Target, a gammaproteobacterial DNA-binding transcriptional regulator of the ArsR family: MDLNTAASALKELGHPTRLAVYKTLVKAGHGGLPVGDLQKQLDIPASTLSHHLSALMSVGLIRQDRQGRTLFCLPQYERLEQLLAFLVEECCSGEGGCGLSLPTQLTERTE

Starting design, a 70-residue minibinder: SEEEIIKELAEVFVIAAAKIIKHSKDPESYRTAKKILDNFDKFLEKQFGEEKAAELSKELAELFREAMAS

Structure prediction before any mutation:
Amino acid sequence: MDLNTAASALKELGHPTRLAVYKTLVKAGHGGLPVGDLQKQLDIPASTLSHHLSALMSVGLIRQDRQGRTLFCLPQYERLEQLLAFLVEECCSGEGGCGLSLPTQLTERTE
Amino acid sequence: SEEEIIKELAEVFVIAAAKIIKHSKDPESYRTAKKILDNFDKFLEKQFGEEKAAELSKELAELFREAMAS
Repeated sequence: MDLNTAASALKELGHPTRLAVYKTLVKAGHGGLPVGDLQKQLDIPASTLSHHLSALMSVGLIRQDRQGRTLFCLPQYERLEQLLAFLVEECCSGEGGCGLSLPTQLTERTE
Repeated sequence: SEEEIIKELAEVFVIAAAKIIKHSKDPESYRTAKKILDNFDKFLEKQFGEEKAAELSKELAELFREAMAS
């Protein structure tokens, strides 16, 4: 993920209402939510929700999928992972497995 | 505040990982969840320092368990 892509995603997530929208979708899980259910849970005007969903789609953090008569909003977890990896890249530079956090090394590192 | 937004983002990461693990039937999605979890501790340390990151990690571990249960 390049800097411009990461900056755009962070900009959209840095809005309190948009972050609440995204968090609600993530809590629903991999299958997402129908737009109507999302609106009910957030209790916001339809036009406001539509604006925030468009912003999140523009940076690839969500997608929409029509299943029959129902339009589902789904989180795109890979983009979220890419964003996290970008944010921590410098602390992991030049070392393997940034997320290893494994105690095994403790037992073998005593010299 | 920026600290509150970053904390909310950390909650999003933790919930996302839990939901992927709980419901994943796709190897790529599972790898995504593992990468999120692997980078998560580093993210917290970078943003809040080692001591506060440990406190937040305890709070977020409970959130993770709740997300796995729901």

The site is largely helical. Binder helix 1 lies against target L19, Y22, K23, V26 and K27 and reaches Y77, L80 and L84, while helix 2 covers target E81, L84, L87 and V88. All structures and binding outcomes here are computed predictions, not measurements.

The first variant combines I5F, F13L, A16G and N39F. In the starting binder, I5 grazes target L13, G14 and L19, F13 rests on L80 and L84, A16 meets Y77, and N39 meets L84 and V88. Together, these mutations are predicted to favor binding, and the variant becomes the baseline. In a shifted pose, binder F5 sits firmly where I5 only grazed, and F39 covers target L87, V88 and C91. Binder L13 keeps L84, G16 makes only light contact, and I20 gains target L80. The two new rings plausibly bury more nonpolar surface, though no mutation can be credited alone.

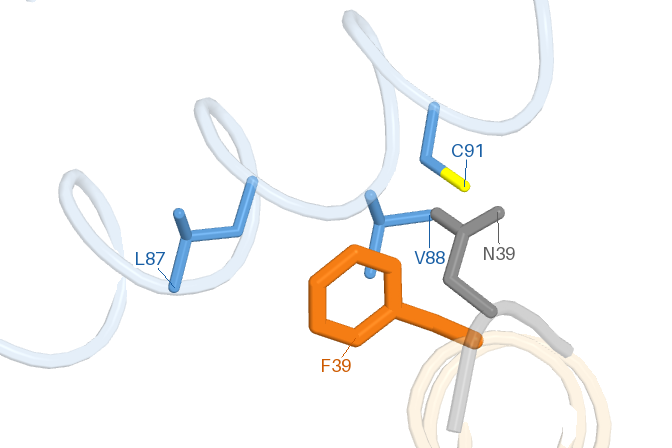
N39F beside target L87, V88 and C91, with the old binder laid onto the new pose, the old side chain gray, the new one orange and target residues blue. Only one of the repeated predictions is pictured each time, with dashes for its possible hydrogen bonds; only those that persist from model to model count as bonds in the text.

Next come G16Q and I20L. Binder G16 lies lightly against target V26, Y77 and L80, and I20 touches Y77, L80 and E81. All told, the variant is predicted to bind far more weakly than the baseline. It has no reliable placement on the target. Glutamine may be too large for the space at position 16, although the reshaped side chain at 20 could also contribute.

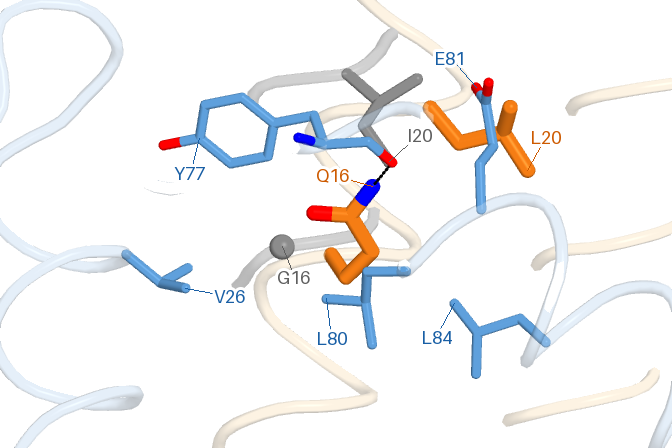
G16Q and I20L with target V26, Y77, L80, E81 and L84.

E11H and F39Y alter the binder's E11 salt bridge to target K23 and the ring covering target L87, V88 and C91. The pair is likely, relative to the baseline, to be highly detrimental to binding. The pose moves, H11 trades the salt bridge for a hydrogen bond and close contact with K23, and Y39 keeps only C91. Both the lost charge pair and a hydroxyl brought to a nonpolar patch are plausible costs.

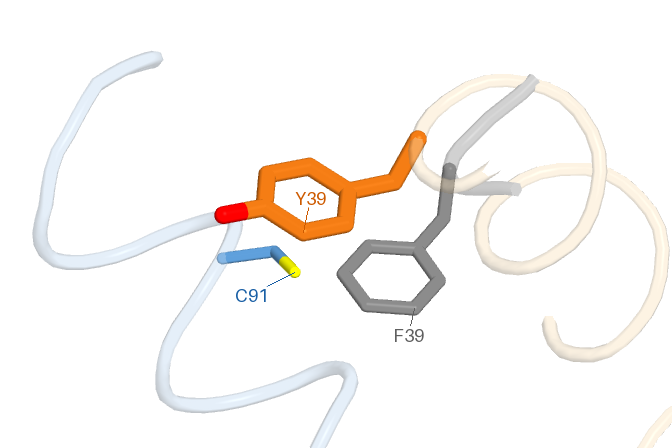
F39Y near target C91, with the old binder laid onto the new pose.

F5R and I20G replace two hydrophobic binder residues, F5 on target L13, G14 and L19, and I20 on Y77, L80 and E81. These mutations are predicted to strongly disfavor binding. No dependable complex emerges. Arginine brings charge to a nonpolar surface and glycine removes a side chain altogether, so both contact points probably suffer.

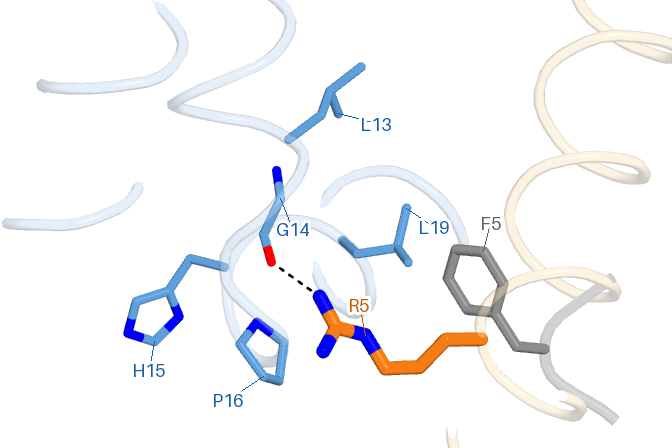
F5R with target L13, G14, H15, P16 and L19.

In the V12I and L13E variant, the binder residues replaced are V12, against target L19, Y22 and K23, and L13, against L84. Overall, it is expected to bind much more weakly. Both new residues keep those partners, but the pose shifts, and binder L9, I20 and F39 lose target L19, L80 and L87, respectively. A carboxylate against a leucine is a poor match, and extra bulk at 12 may displace the helix.

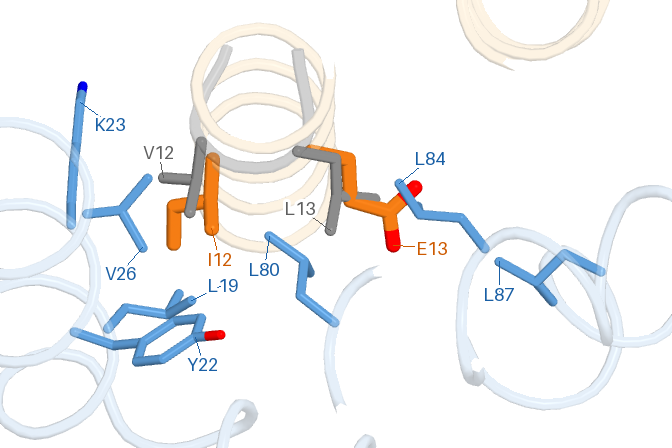
V12I and L13E with target L19, Y22, K23, L80, L84 and L87.

K46R changes a helix 2 residue that has no lasting target contact in the baseline. The mutation is likely neutral for binding, and the baseline stays. Although the pose shifts, R46 finds no stable partner either, which probably explains the indifference.

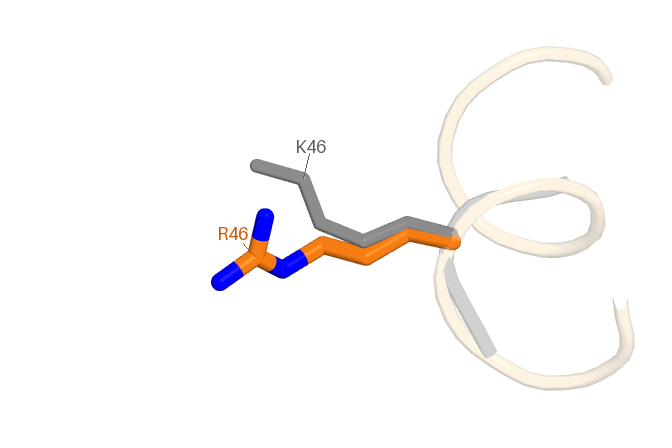
K46R, with the old binder laid onto the new pose and no target residue near enough to draw.

E8Q, L13M, K19I and F39P are made together. Binder E8 pairs with target K23, L13 touches L84, K19 lies against K27 and Y77, and F39 covers L87, V88 and C91. The set is predicted to weigh heavily against binding. The binder cannot be placed with confidence. Proline is a natural suspect, since it removes the ring and can disrupt helix 2, but the other changes include the loss of a salt bridge.

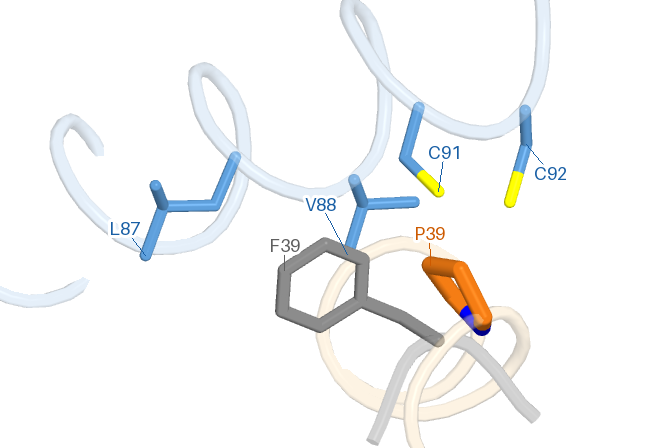
F39P with target L87, V88, C91 and C92, the variant laid onto the earlier design's pose.

K19E reverses the charge of the binder residue lying against target K27 and Y77. On balance, this variant is modelled as binding more weakly. E19 keeps Y77, touches G29 and makes a backbone hydrogen bond with target H30, but loses K27 despite their opposite charges. Lysine's long aliphatic stem may fit this surface better, though the contacts do not settle the cause.

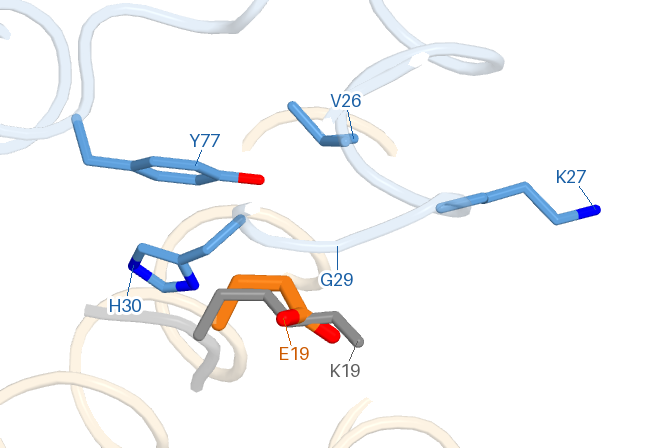
K19E with target V26, K27, G29, H30 and Y77.

K46E reverses the charge at binder position 46, where lysine has no steady partner. Against the baseline, it is expected to be neutral and is not kept. E46 also stays free of the target, while a pose shift brings binder E8 against target L19 and K23. With lysine, arginine and glutamate faring alike, this position seems to lie outside the working interface.

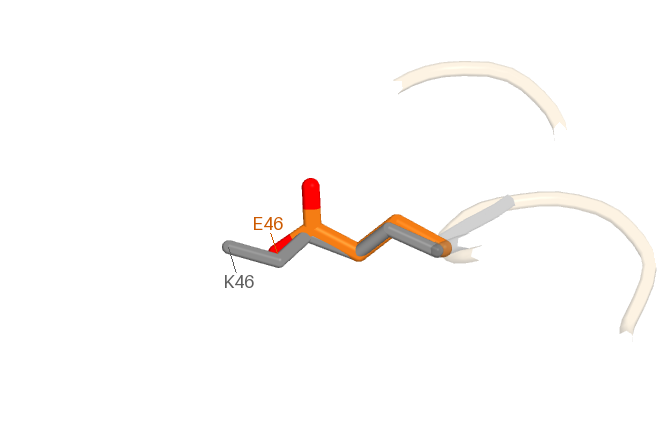
K46E, with the old binder laid onto the new pose and no target residue within drawing range.

Another variant carries E11D, V12I, H23Y and K35Q. Binder E11 pairs with target K23, V12 touches L19, Y22 and K23, H23 meets H30, and K35 brushes V88. The combination is predicted to disfavor binding sharply. D11 keeps the salt bridge and I12 keeps valine's partners, while Y23 adds target G29 and Y77, and Q35 rests on V88 and L100. Yet the pose shifts, and binder L9 and F39 lose target L19 and L87, as in the earlier variant containing V12I. That repetition hints at crowding by I12, which added contacts elsewhere do not offset.

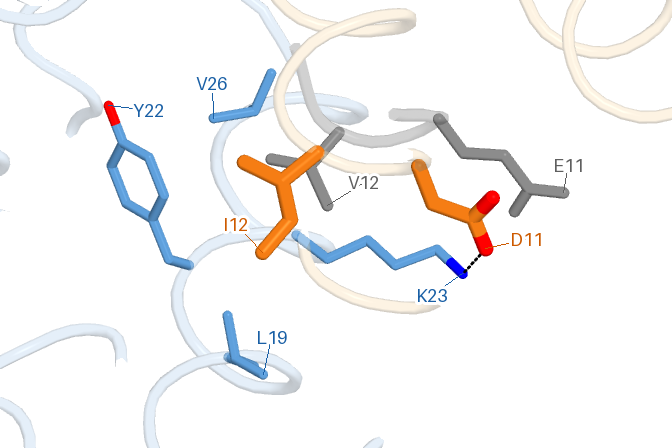
V12I and E11D with target L19, Y22, K23 and V26.

I20L and F39L put leucine in place of binder I20, on target Y77, L80 and E81, and F39, on L87, V88 and C91. Taken as a whole, the variant is computed to bind far more weakly. In the altered pose, L20 loses L80 and L39 retains only C91. Both positions remain hydrophobic, so shape and reach appear to matter as well.

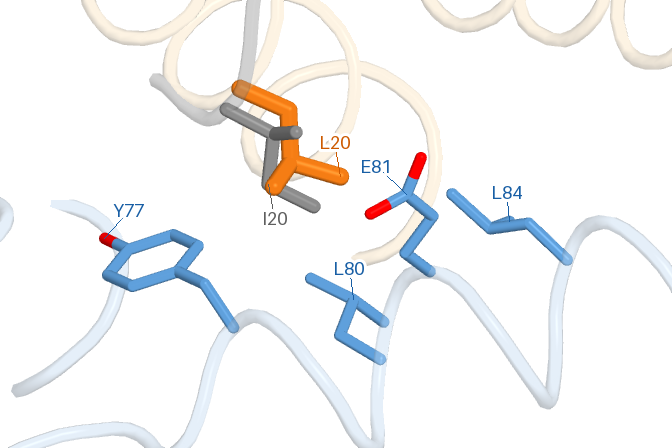
I20L with target Y77, L80, E81 and L84.

F5V, E8M, V12L and I36P span both helices. Binder F5 covers target L13, G14 and L19, E8 pairs with K23, V12 meets L19, Y22 and K23, and I36 skims V88. The set is likely very detrimental to binding. The prediction gives no trustworthy arrangement of the two chains. A lost ring, a lost charge, added bulk at 12 and a proline within a helix could each be responsible.

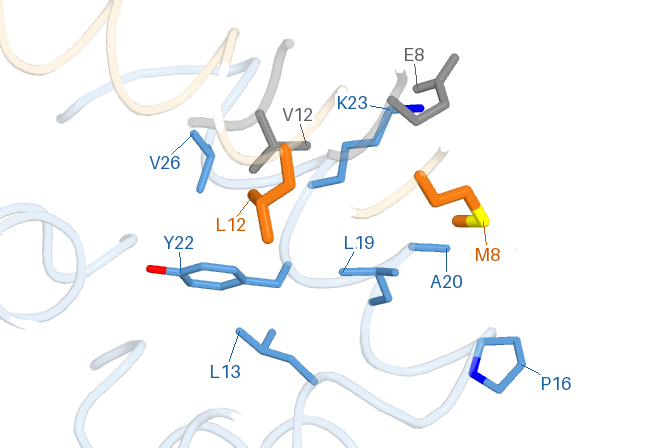
V12L and E8M with target L13, P16, L19, Y22, K23 and V26.

E8D, K35R, K46M and Q47D follow. Binder E8 forms a salt bridge with target K23, K35 just reaches V88, and K46 and Q47 have no regular partners. These mutations are predicted to greatly disfavor binding. The binder's position becomes uncertain, leaving no contacts to explain why. Aspartate may be too short to reach K23, but that idea is not tested alone.

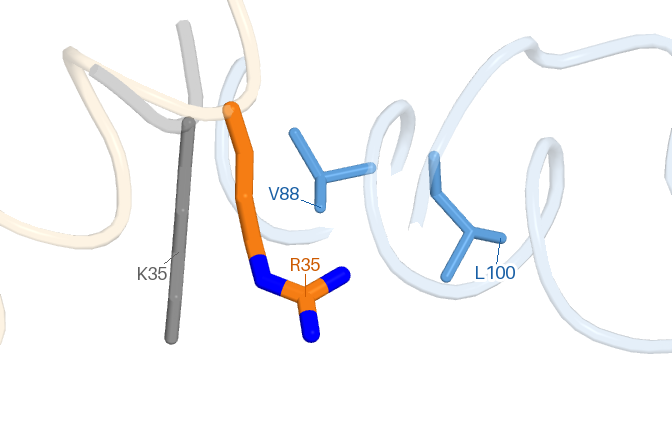
K35R with target V88 and L100.

V12A trims the binder side chain lying against target L19, Y22 and K23. All told, the variant is predicted to bind more strongly, and it becomes the baseline. The pose shifts and A12 touches only K23, so the gain comes despite fewer partners. A smaller residue may let helix 1 settle more comfortably, consistent with the poor results of variants carrying isoleucine or leucine here.

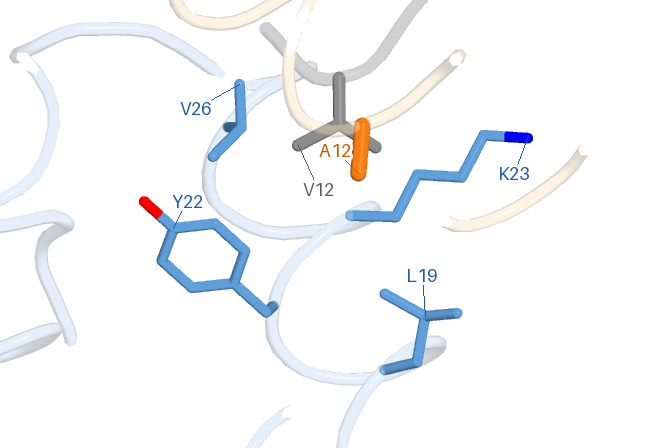
V12A with target L19, Y22, K23 and V26.

S24K and I36L change binder S24, which has no steady contact, and I36, which only skims target V88. The pair is likely beneficial for binding relative to the baseline, and both mutations are carried forward. K24 forms a salt bridge with target E81, and L36 rests on L84 and V88. As the pose adjusts, binder K19 hydrogen-bonds to the backbone of target K27, and T32 meets L84. The charge pair and the fuller nonpolar contact may both help, but their shares cannot be separated.

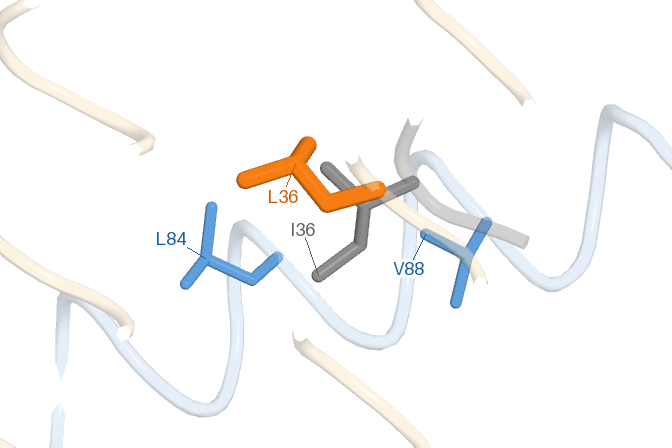
I36L with target L84 and V88.

E11L and G16E replace the binder's E11, paired with target K23, and G16, lying close to V26, Y77 and L80. This combination is predicted to strongly disfavor binding. No convincing bound arrangement is found. Leucine cannot form the salt bridge, and glutamate probably forces bulk and charge into a tight, largely nonpolar space, echoing the variant with G16Q.

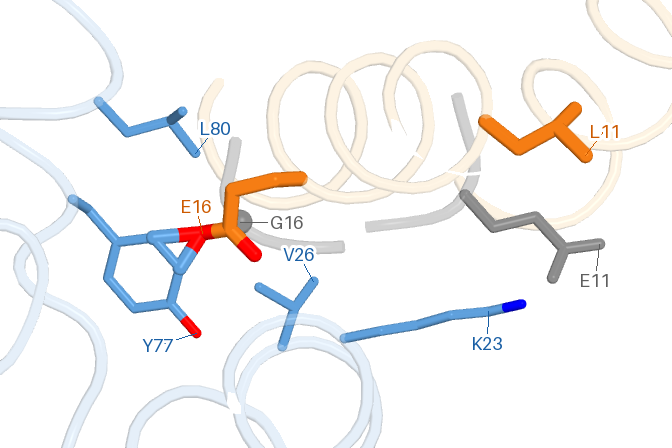
G16E and E11L with target K23, V26, Y77 and L80.

L13F, I20N, L36Q and K42V are tested together. Binder L13 touches target L84, I20 meets Y77, L80 and E81, L36 covers L84 and V88, and K42 brushes C98. The variant is expected to bind far more weakly. In a shifted pose, F13 reaches target L80, L83 and L84, and V42 meets L102. N20 and Q36 hydrogen-bond to target E81, the latter through its backbone, but give up L80 and V88, respectively. Binder K19 also loses K27. The new polar bonds probably fail to repay the lost hydrophobic fit.

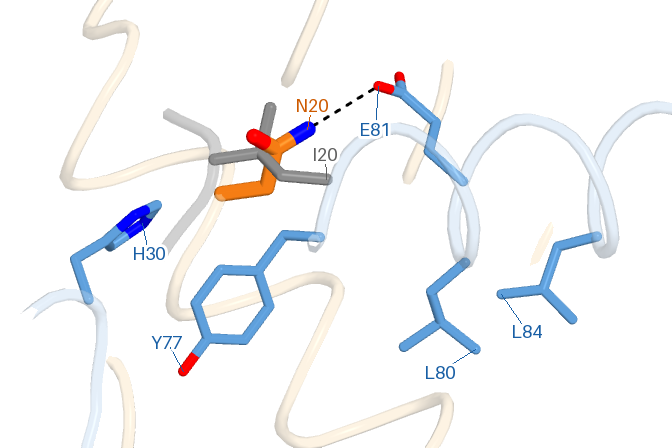
I20N with target H30, Y77, L80, E81 and L84.

The best design overall carries I5F, V12A, F13L, A16G, S24K, I36L and N39F. It has a confidently modelled interface and is predicted to bind far better than the start.

Final design: SEEEFIKELAEALVIGAAKIIKHKKDPESYRTAKKLLDFFDKFLEKQFGEEKAAELSKELAELFREAMAS

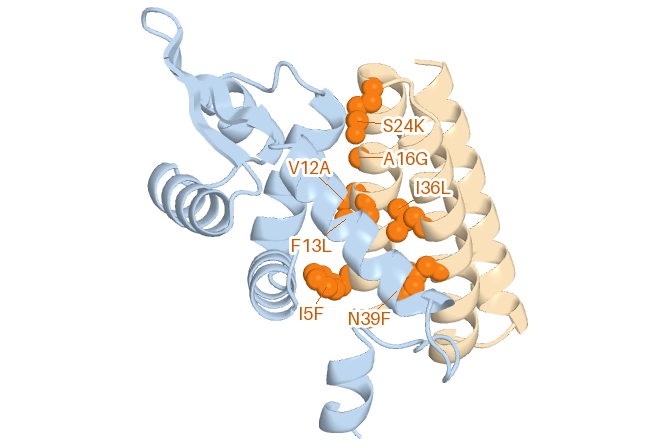
The final complex, with the target pale blue, the binder pale orange and side chains that differ from the start as orange spheres.

For this target, the predictions favor hydrophobic contacts flanked by matched charges. Binder F5 and L9 cover the patch around target L19, I20 fits against Y77 and L80, L13 and L36 meet L84, and F39 reaches C91. Glutamates at binder 8 and 11 pair with target K23, lysine at 24 pairs with E81, and lysine at 19 lies along K27. Small residues are preferred at binder 12 and 16, while position 46 tolerates either charge.

The predictions argue against bulk at 12 or 16, polar replacements at the hydrophobic positions, prolines in helix 2 and glutamate at 19. Even conservative swaps at 8, 11, 20 and 39 appear only in variants predicted to bind much more weakly. The preferences at 12, 19 and 46 have support from single mutations, whereas the rest are inferred from combinations.